Nanobody replacements against a chorismate mutase domain-containing protein

The target, a chorismate mutase domain-containing protein: MPEPKDSIGRQQQIRQEDSAAIDQQIARLEEDIRRLKIDFDIYFNGGSKRAPHEARGRVEAQIKKLSDNRSLNYAQRYLLTSIISRYHSYRELWRRIMKERNEPFF

The starting nanobody, numbered sequentially along its chain: EVQLVESGGGLVQAGGSLRLSCAASGFSVGFYLMGWYRQAPGKQRVVVASILVGGITYYPDSVKGRFTISRDNAKNTVYLQMNSLKPEDTAVYYCAKRDSGGDGSFHWGQGTQVTVSS

Predicted starting complex, target first:
Amino acid sequence: MPEPKDSIGRQQQIRQEDSAAIDQQIARLEEDIRRLKIDFDIYFNGGSKRAPHEARGRVEAQIKKLSDNRSLNYAQRYLLTSIISRYHSYRELWRRIMKERNEPFF
Amino acid sequence: EVQLVESGGGLVQAGGSLRLSCAASGFSVGFYLMGWYRQAPGKQRVVVASILVGGITYYPDSVKGRFTISRDNAKNTVYLQMNSLKPEDTAVYYCAKRDSGGDGSFHWGQGTQVTVSS
């Protein structure tokens, strides 16, 4: 008798492993946003030579990857939405400061 | 084209108050680290107040509680309110704008004299 239970059990373990990987990606994103905010604060106050746009690009790529992932559960989607909302608030502040300083913001 | 022009200095009795103004042009004061420095005769120029992008302020212990830095973005002006002045506060006071670029440089005003008599 073919093993629907074995096939279902293997699918559940793959989804649990995917879910743990998604949790790690969301945690990494939140930490990278925290670090990026610190780096922008240092930049605006004259502590670094260049705005951290490479790191910002990487954060935005992480956001897109997670936002497009159809395997997020409800709790993961809720948390990600909260993180993205906070990020966009930071990004709007950074964009406004850069504009007022006549600096490009991509 | 960046200019900083200090005013409001003068002679004041110990215990008195003064308010210094720094009129800025060529940039917006709200989007750079701004500071007040002072230099007494024969001494190094030292910070007495800073206001960061975002509004956090810093004061050395020698003036904390007596001096307050603030800014008015509409007038593009930075202020130093100095209360409970002491003869030790006698110095030329300079407004400073922290430059971009990470090299720690500033644009400076020409300074305004503050003299506190006993």
């Amino acid at each position: 008798m073919p093993e629907p239970k074995d096939s279902i059990g293997r699918q559940q373990q793959i989804r649990q492993e995917d879910s743990a990987a998604i949790d790690q990606q969301i945690a990494r994103l939140e930490e990278d946003i925290r670090r990026l905010k610190i780096d922008f604060d240092i930049y605006f106050n004259g502590g670094s030579k260049r705005a951290p746009h490479e790191a910002r690009g990487r954060v935005e790529a992480q956001i897109k990857k997670l936002s497009d992932n159809r395997s997020l559960n409800y709790a993961q989607r809720y948390l990600l939405t909260s993180i993205i909302s906070r990020y966009h608030s930071y990004r709007e502040l950074w964009r406004r400061i850069m504009k007022e300083r006549n600096e490009p913001f991509f | 084209e960046v200019q900083l022009v200090e005013s409001g200095g003068g002679l004041v009795q110990a215990g008195g108050s003064l308010r210094l103004s720094c009129a800025a042009s060529g940039f917006s004061v709200g989007f750079y680290l701004m500071g007040w420095y002072r230099q007494a005769p024969g001494k190094q120029r030292v910070v007495v107040a800073s206001i960061l992008v975002g509004g956090i302020t810093y004061y050395p212990d020698s003036v904390k509680g007596r001096f307050t830095i603030s800014r008015d973005n509409a007038k593009n002006t930075v202020y130093l309110q100095m209360n409970s002045l002491k003869p030790e506060d006698t110095a030329v006071y300079y407004c400073a704008k922290r430059d971009s670029g990470g090299d720690g440089s500033f644009h400076w005003g020409q300074g305004t004299q503050v003299t506190v008599s006993s």

None of these binders was made or assayed; every structure and outcome was computed.

1. The p.Gly102Pro mutant was assessed, and the predicted verdict was detrimental. Binder Gly102, in CDR3, had grazed target Gly46 through Lys49. Proline held no steady contact and the nanobody sat differently, perhaps because the loop needed glycine's flexibility. The starting design remained the running best.

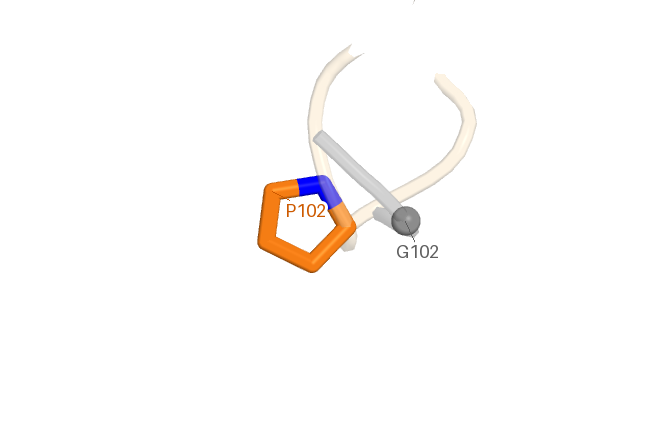
Close-up of p.Gly102Pro, old binder laid onto the new pose, with the old side chain gray, the new one orange and target residues blue (none near enough here). The close-ups each come from a single predicted structure, whose polar contacts are dashed; some don't hold up in repeat predictions, and the text doesn't count them.

2. Against the target, p.Tyr32Asp made for a far worse predicted binder. In CDR1, Tyr32 had rested against target Arg101. Aspartate might seem a natural partner for arginine, but no reliable pose emerged, suggesting that charge could not substitute for the ring's broad surface.

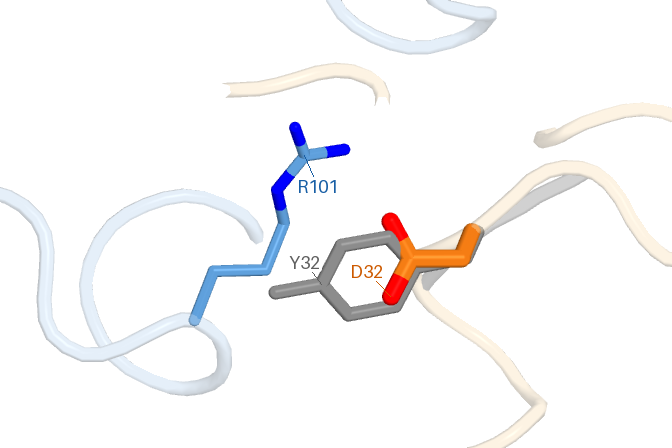
The p.Tyr32Asp mutant laid onto the earlier pose, with target Arg101.

3. The p.Phe31Asp mutant was modelled as much weaker than the running best. Binder Phe31 had packed against target Ile97, Glu100 and Arg101, with a backbone hydrogen bond to Arg101. The mutant could not be placed confidently, probably because a small, charged group covered that patch poorly.

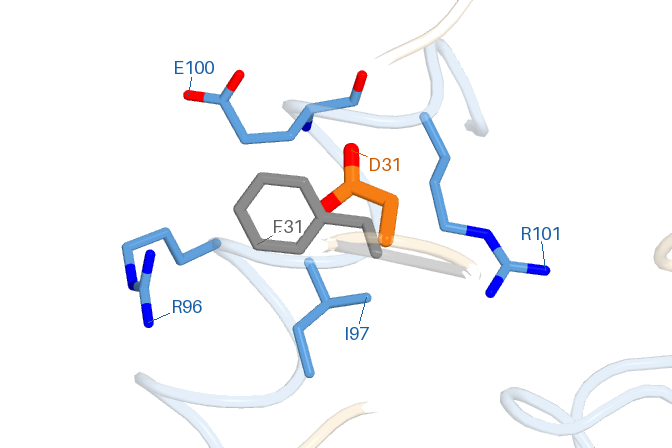
The p.Phe31Asp mutant laid onto the earlier pose, with target Arg96, Ile97, Glu100 and Arg101.

4. Mutant p.Val53Tyr showed a large loss in predicted affinity. Val53, in CDR2, had nestled against target Phe44 and Asn45, its backbone hydrogen-bonding to Asn45. Tyrosine left the docking uncertain, plausibly because its ring was too bulky.

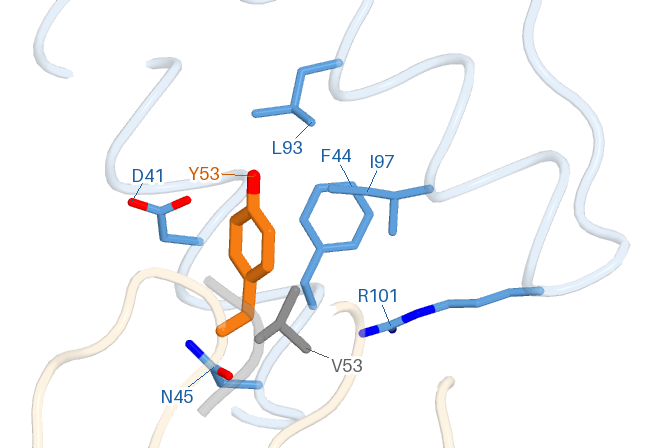
Replacement p.Val53Tyr, with target Asp41, Phe44, Asn45, Leu93, Ile97 and Arg101.

5. For p.Val53Ile, the computed verdict was severely detrimental. Isoleucine kept valine's branched, hydrophobic character and added just one carbon, yet it too gave no dependable pose. The fit against target Phe44 and Asn45 apparently left little spare room.

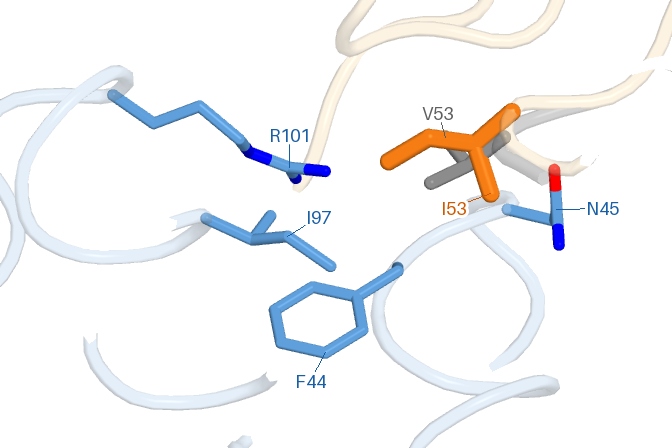
Replacement p.Val53Ile, with target Phe44, Asn45, Ile97 and Arg101.

6. Against the target, p.Tyr32Trp left predicted binding essentially unchanged. Tryptophan lay against target Arg101 as tyrosine had. Binder Arg98 gained packing and a hydrogen bond to the backbone of target Gly46, while binder Ser100 lost its bond to Arg101. These changes may have cancelled out, and tyrosine stayed.

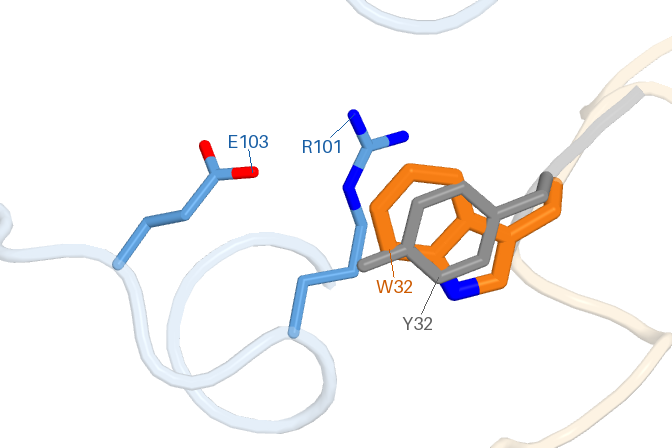
Replacement p.Tyr32Trp, with target Arg101 and Glu103.

7. The p.Asp99Pro mutant was about level with the running best in modelled binding. Binder Asp99's faint contact with target Gly46 disappeared and the pose shifted. Binder Ser28 gained backbone and side-chain hydrogen bonds to target Glu100, and binder Phe31 traded packing on target Arg101 for Arg96. Binder Ser100, however, lost its bond to Arg101. The proline was not kept.

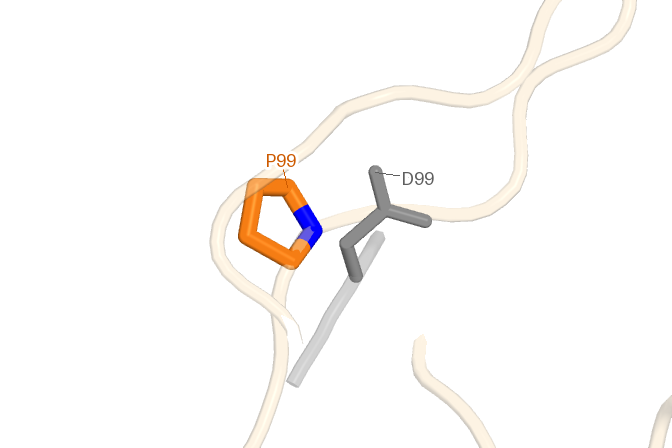
Replacement p.Asp99Pro, with the old binder laid onto the new pose.

8. Mutant p.Ser100Lys showed a gain in predicted affinity and became the running best. In CDR3, serine had hydrogen-bonded to target Arg101; the longer lysine bonded to that residue's backbone and also packed against it. Binder Ser28 and Phe31 changed contacts as in mutant 7, which had brought no net benefit, so lysine's own hold probably mattered. A backbone carbonyl can accept lysine's hydrogen bond even on a positively charged residue.

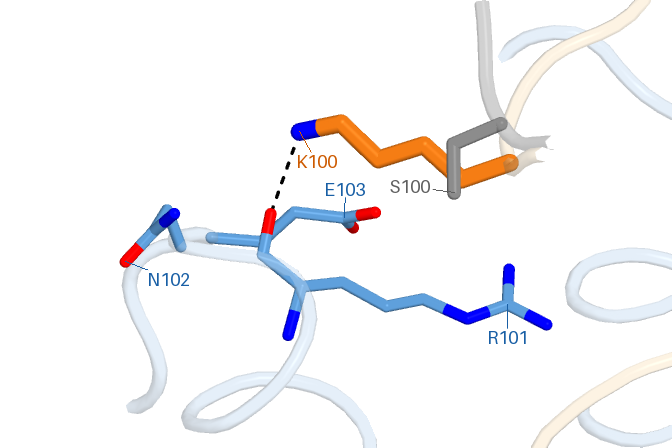
Replacement p.Ser100Lys, old binder laid onto the new pose, with target Arg101, Asn102 and Glu103.

9. With Lys100 carried forward, p.Tyr32Pro was assessed and predicted to be highly detrimental. The ring that had lain on target Arg101 was gone, and no convincing pose remained. As with aspartate, lost aromatic surface was a likely cause, and proline may also have distorted CDR1.

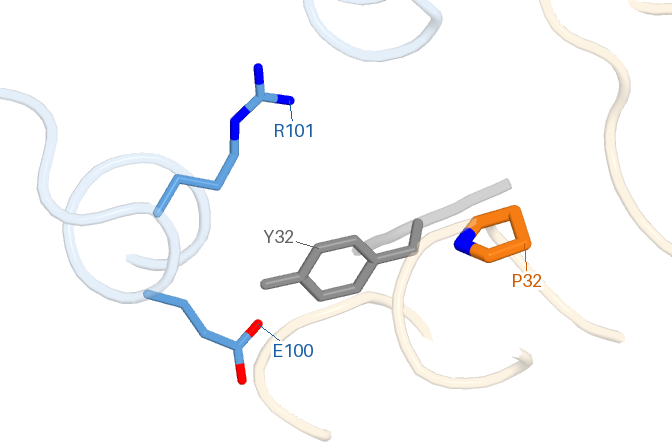
Replacement p.Tyr32Pro, with target Glu100 and Arg101.

10. Against the target, p.Ser28Thr made for a better predicted binder, and joined Lys100 in the running best. Threonine preserved serine's backbone and side-chain hydrogen bonds to target Glu100, while binder Tyr32 gained a hydrogen bond and packing with that same glutamate. The extra methyl group may have steadied CDR1 in a favorable shape.

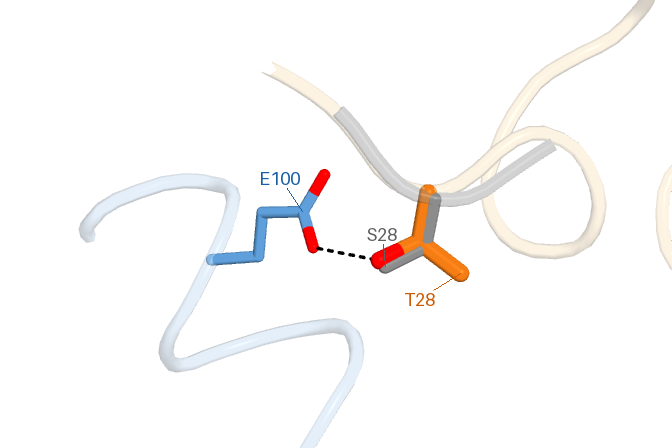
Replacement p.Ser28Thr, with target Glu100.

11. The p.Arg98Glu mutant was computed to bind far more weakly than the running best. Binder Arg98 had only brushed target Asn45, yet glutamate left no trustworthy pose. So slight a contact did not explain the loss; reversing the charge may have unsettled CDR3.

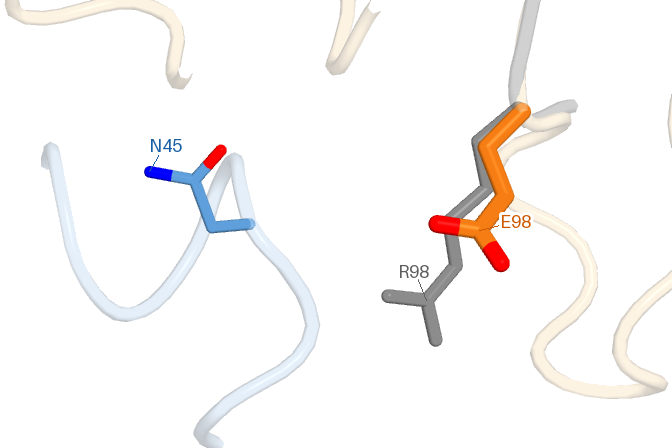
The p.Arg98Glu mutant laid onto the earlier pose, with target Asn45.

12. Mutant p.Tyr32Trp, now alongside Thr28 and Lys100, showed no real change in predicted affinity. Tryptophan kept a hydrogen bond to target Glu100 and packing on Arg101, though not the packing on Glu100. Either aromatic hydrogen-bond donor seemed adequate, and tyrosine was retained.

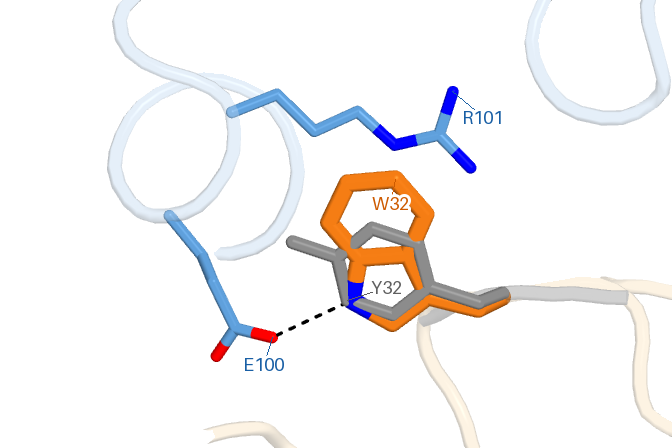
Replacement p.Tyr32Trp, with target Glu100 and Arg101.

13. For p.Gly30Glu, the predicted verdict was inconsequential. Binder Gly30 had made no lasting contact, and glutamate merely skimmed target Leu93, a hydrophobic residue with little to offer a carboxylate. Glycine stayed.

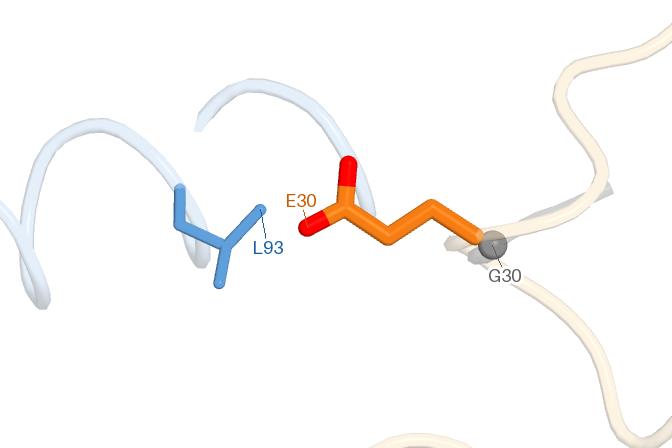
Replacement p.Gly30Glu, with target Leu93.

14. Against the target, p.Arg98Lys made for much the same predicted binding and was not adopted. Lysine touched target Asn45 as lightly as arginine had, although binder Tyr32 stopped packing against target Glu100. Set beside the glutamate result, this suggested that positive charge mattered more here than the exact side chain.

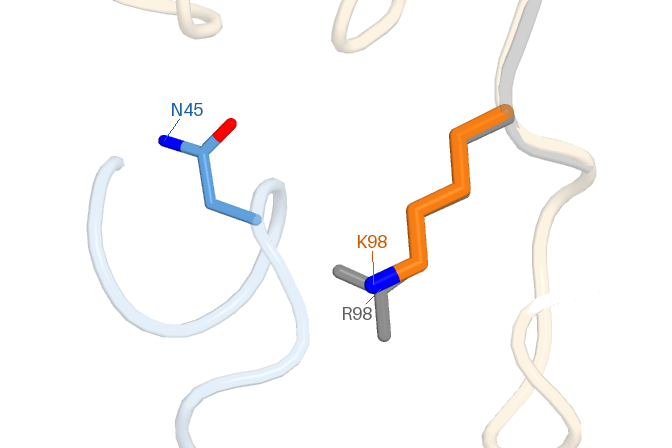
Replacement p.Arg98Lys, with target Asn45.

15. The p.Phe27Arg mutant was predicted to be a weaker binder than the running best. Binder Phe27 had scarcely reached target Glu100, whereas arginine packed against it, so the contacts did not account for the loss. Phenylalanine may have been supporting CDR1 from within.

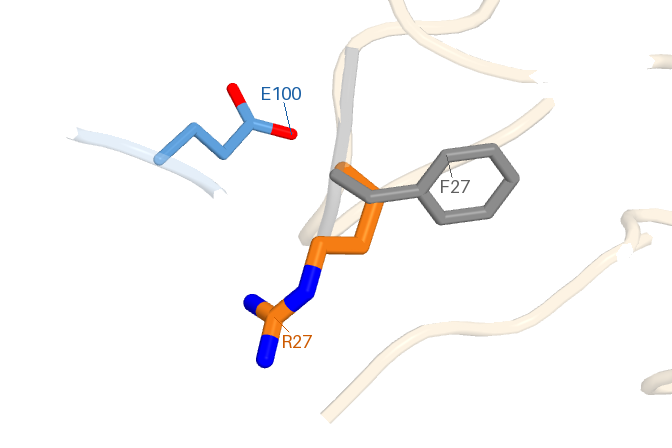
Replacement p.Phe27Arg, with target Glu100.

16. Mutant p.Ile56Ser showed no appreciable change in computed affinity. Neither side chain at this CDR2 position engaged the target consistently, which probably explained why a smaller, polar residue was tolerated. Isoleucine remained.

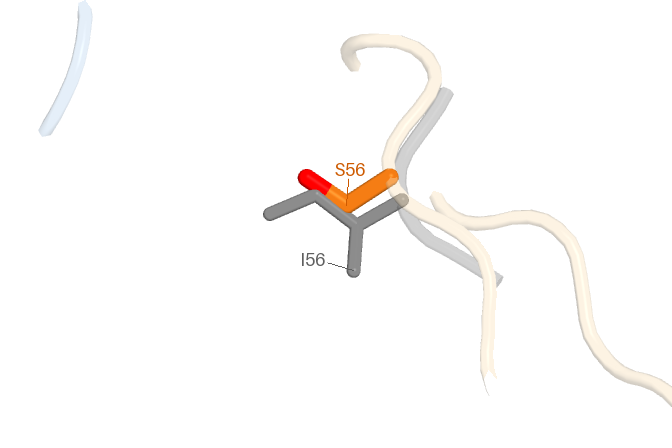
Close-up of replacement p.Ile56Ser.

17. The p.Phe31Leu mutant was assessed, and the predicted verdict was strongly detrimental. Leucine kept the backbone bond to target Arg101 and packing on Ile97 and Glu100, but leaned on Arg101 instead of Arg96. The pose shifted, bringing binder Leu33 against target Asn45 and binder Arg98 against target Gly46, while binder Thr28 and Tyr32 lost their hydrogen bonds to Glu100. Hydrophobicity alone seemed insufficient: the phenyl ring probably positioned its neighbors too.

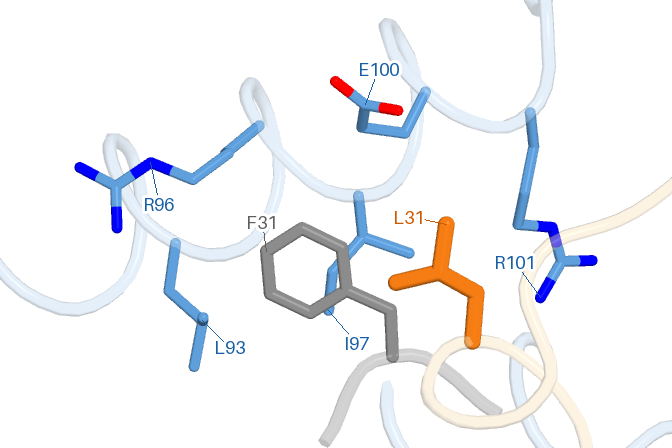
Replacement p.Phe31Leu, with target Leu93, Arg96, Ile97, Glu100 and Arg101.

The best design overall was p.Ser28Thr + p.Ser100Lys, with a confidently modelled interface and far better predicted binding than the start.

Its sequence: EVQLVESGGGLVQAGGSLRLSCAASGFTVGFYLMGWYRQAPGKQRVVVASILVGGITYYPDSVKGRFTISRDNAKNTVYLQMNSLKPEDTAVYYCAKRDKGGDGSFHWGQGTQVTVSS

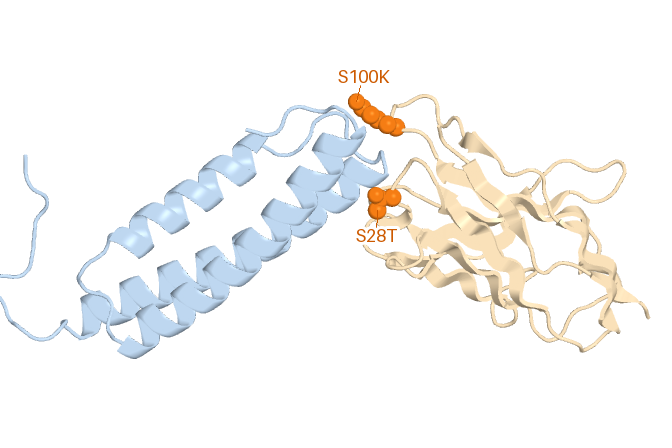
The whole final complex, with the target pale blue, the binder pale orange and the side chains that differ from the start as orange spheres.

The predictions favored a binder that held the target in two places. Around target Arg96, Ile97, Glu100 and Arg101, they favored phenylalanine at binder position 31 for packing, tyrosine or tryptophan at 32, threonine at 28 to hydrogen-bond with Glu100, and lysine at 100 to reach the backbone of Arg101. At target Phe44 and Asn45, they favored a compact valine at binder position 53, beside Leu52, which also packed on Asn45 but was never varied.

Among binder residues with little direct contact, the predictions favored keeping Phe27, Gly102 and a positive charge at 98, while the replacements tried at 30, 56 and 99 made little difference. They argued against removing the rings at 31 or 32, enlarging 53, or giving up an aromatic residue simply to put an opposite charge beside a charged target residue.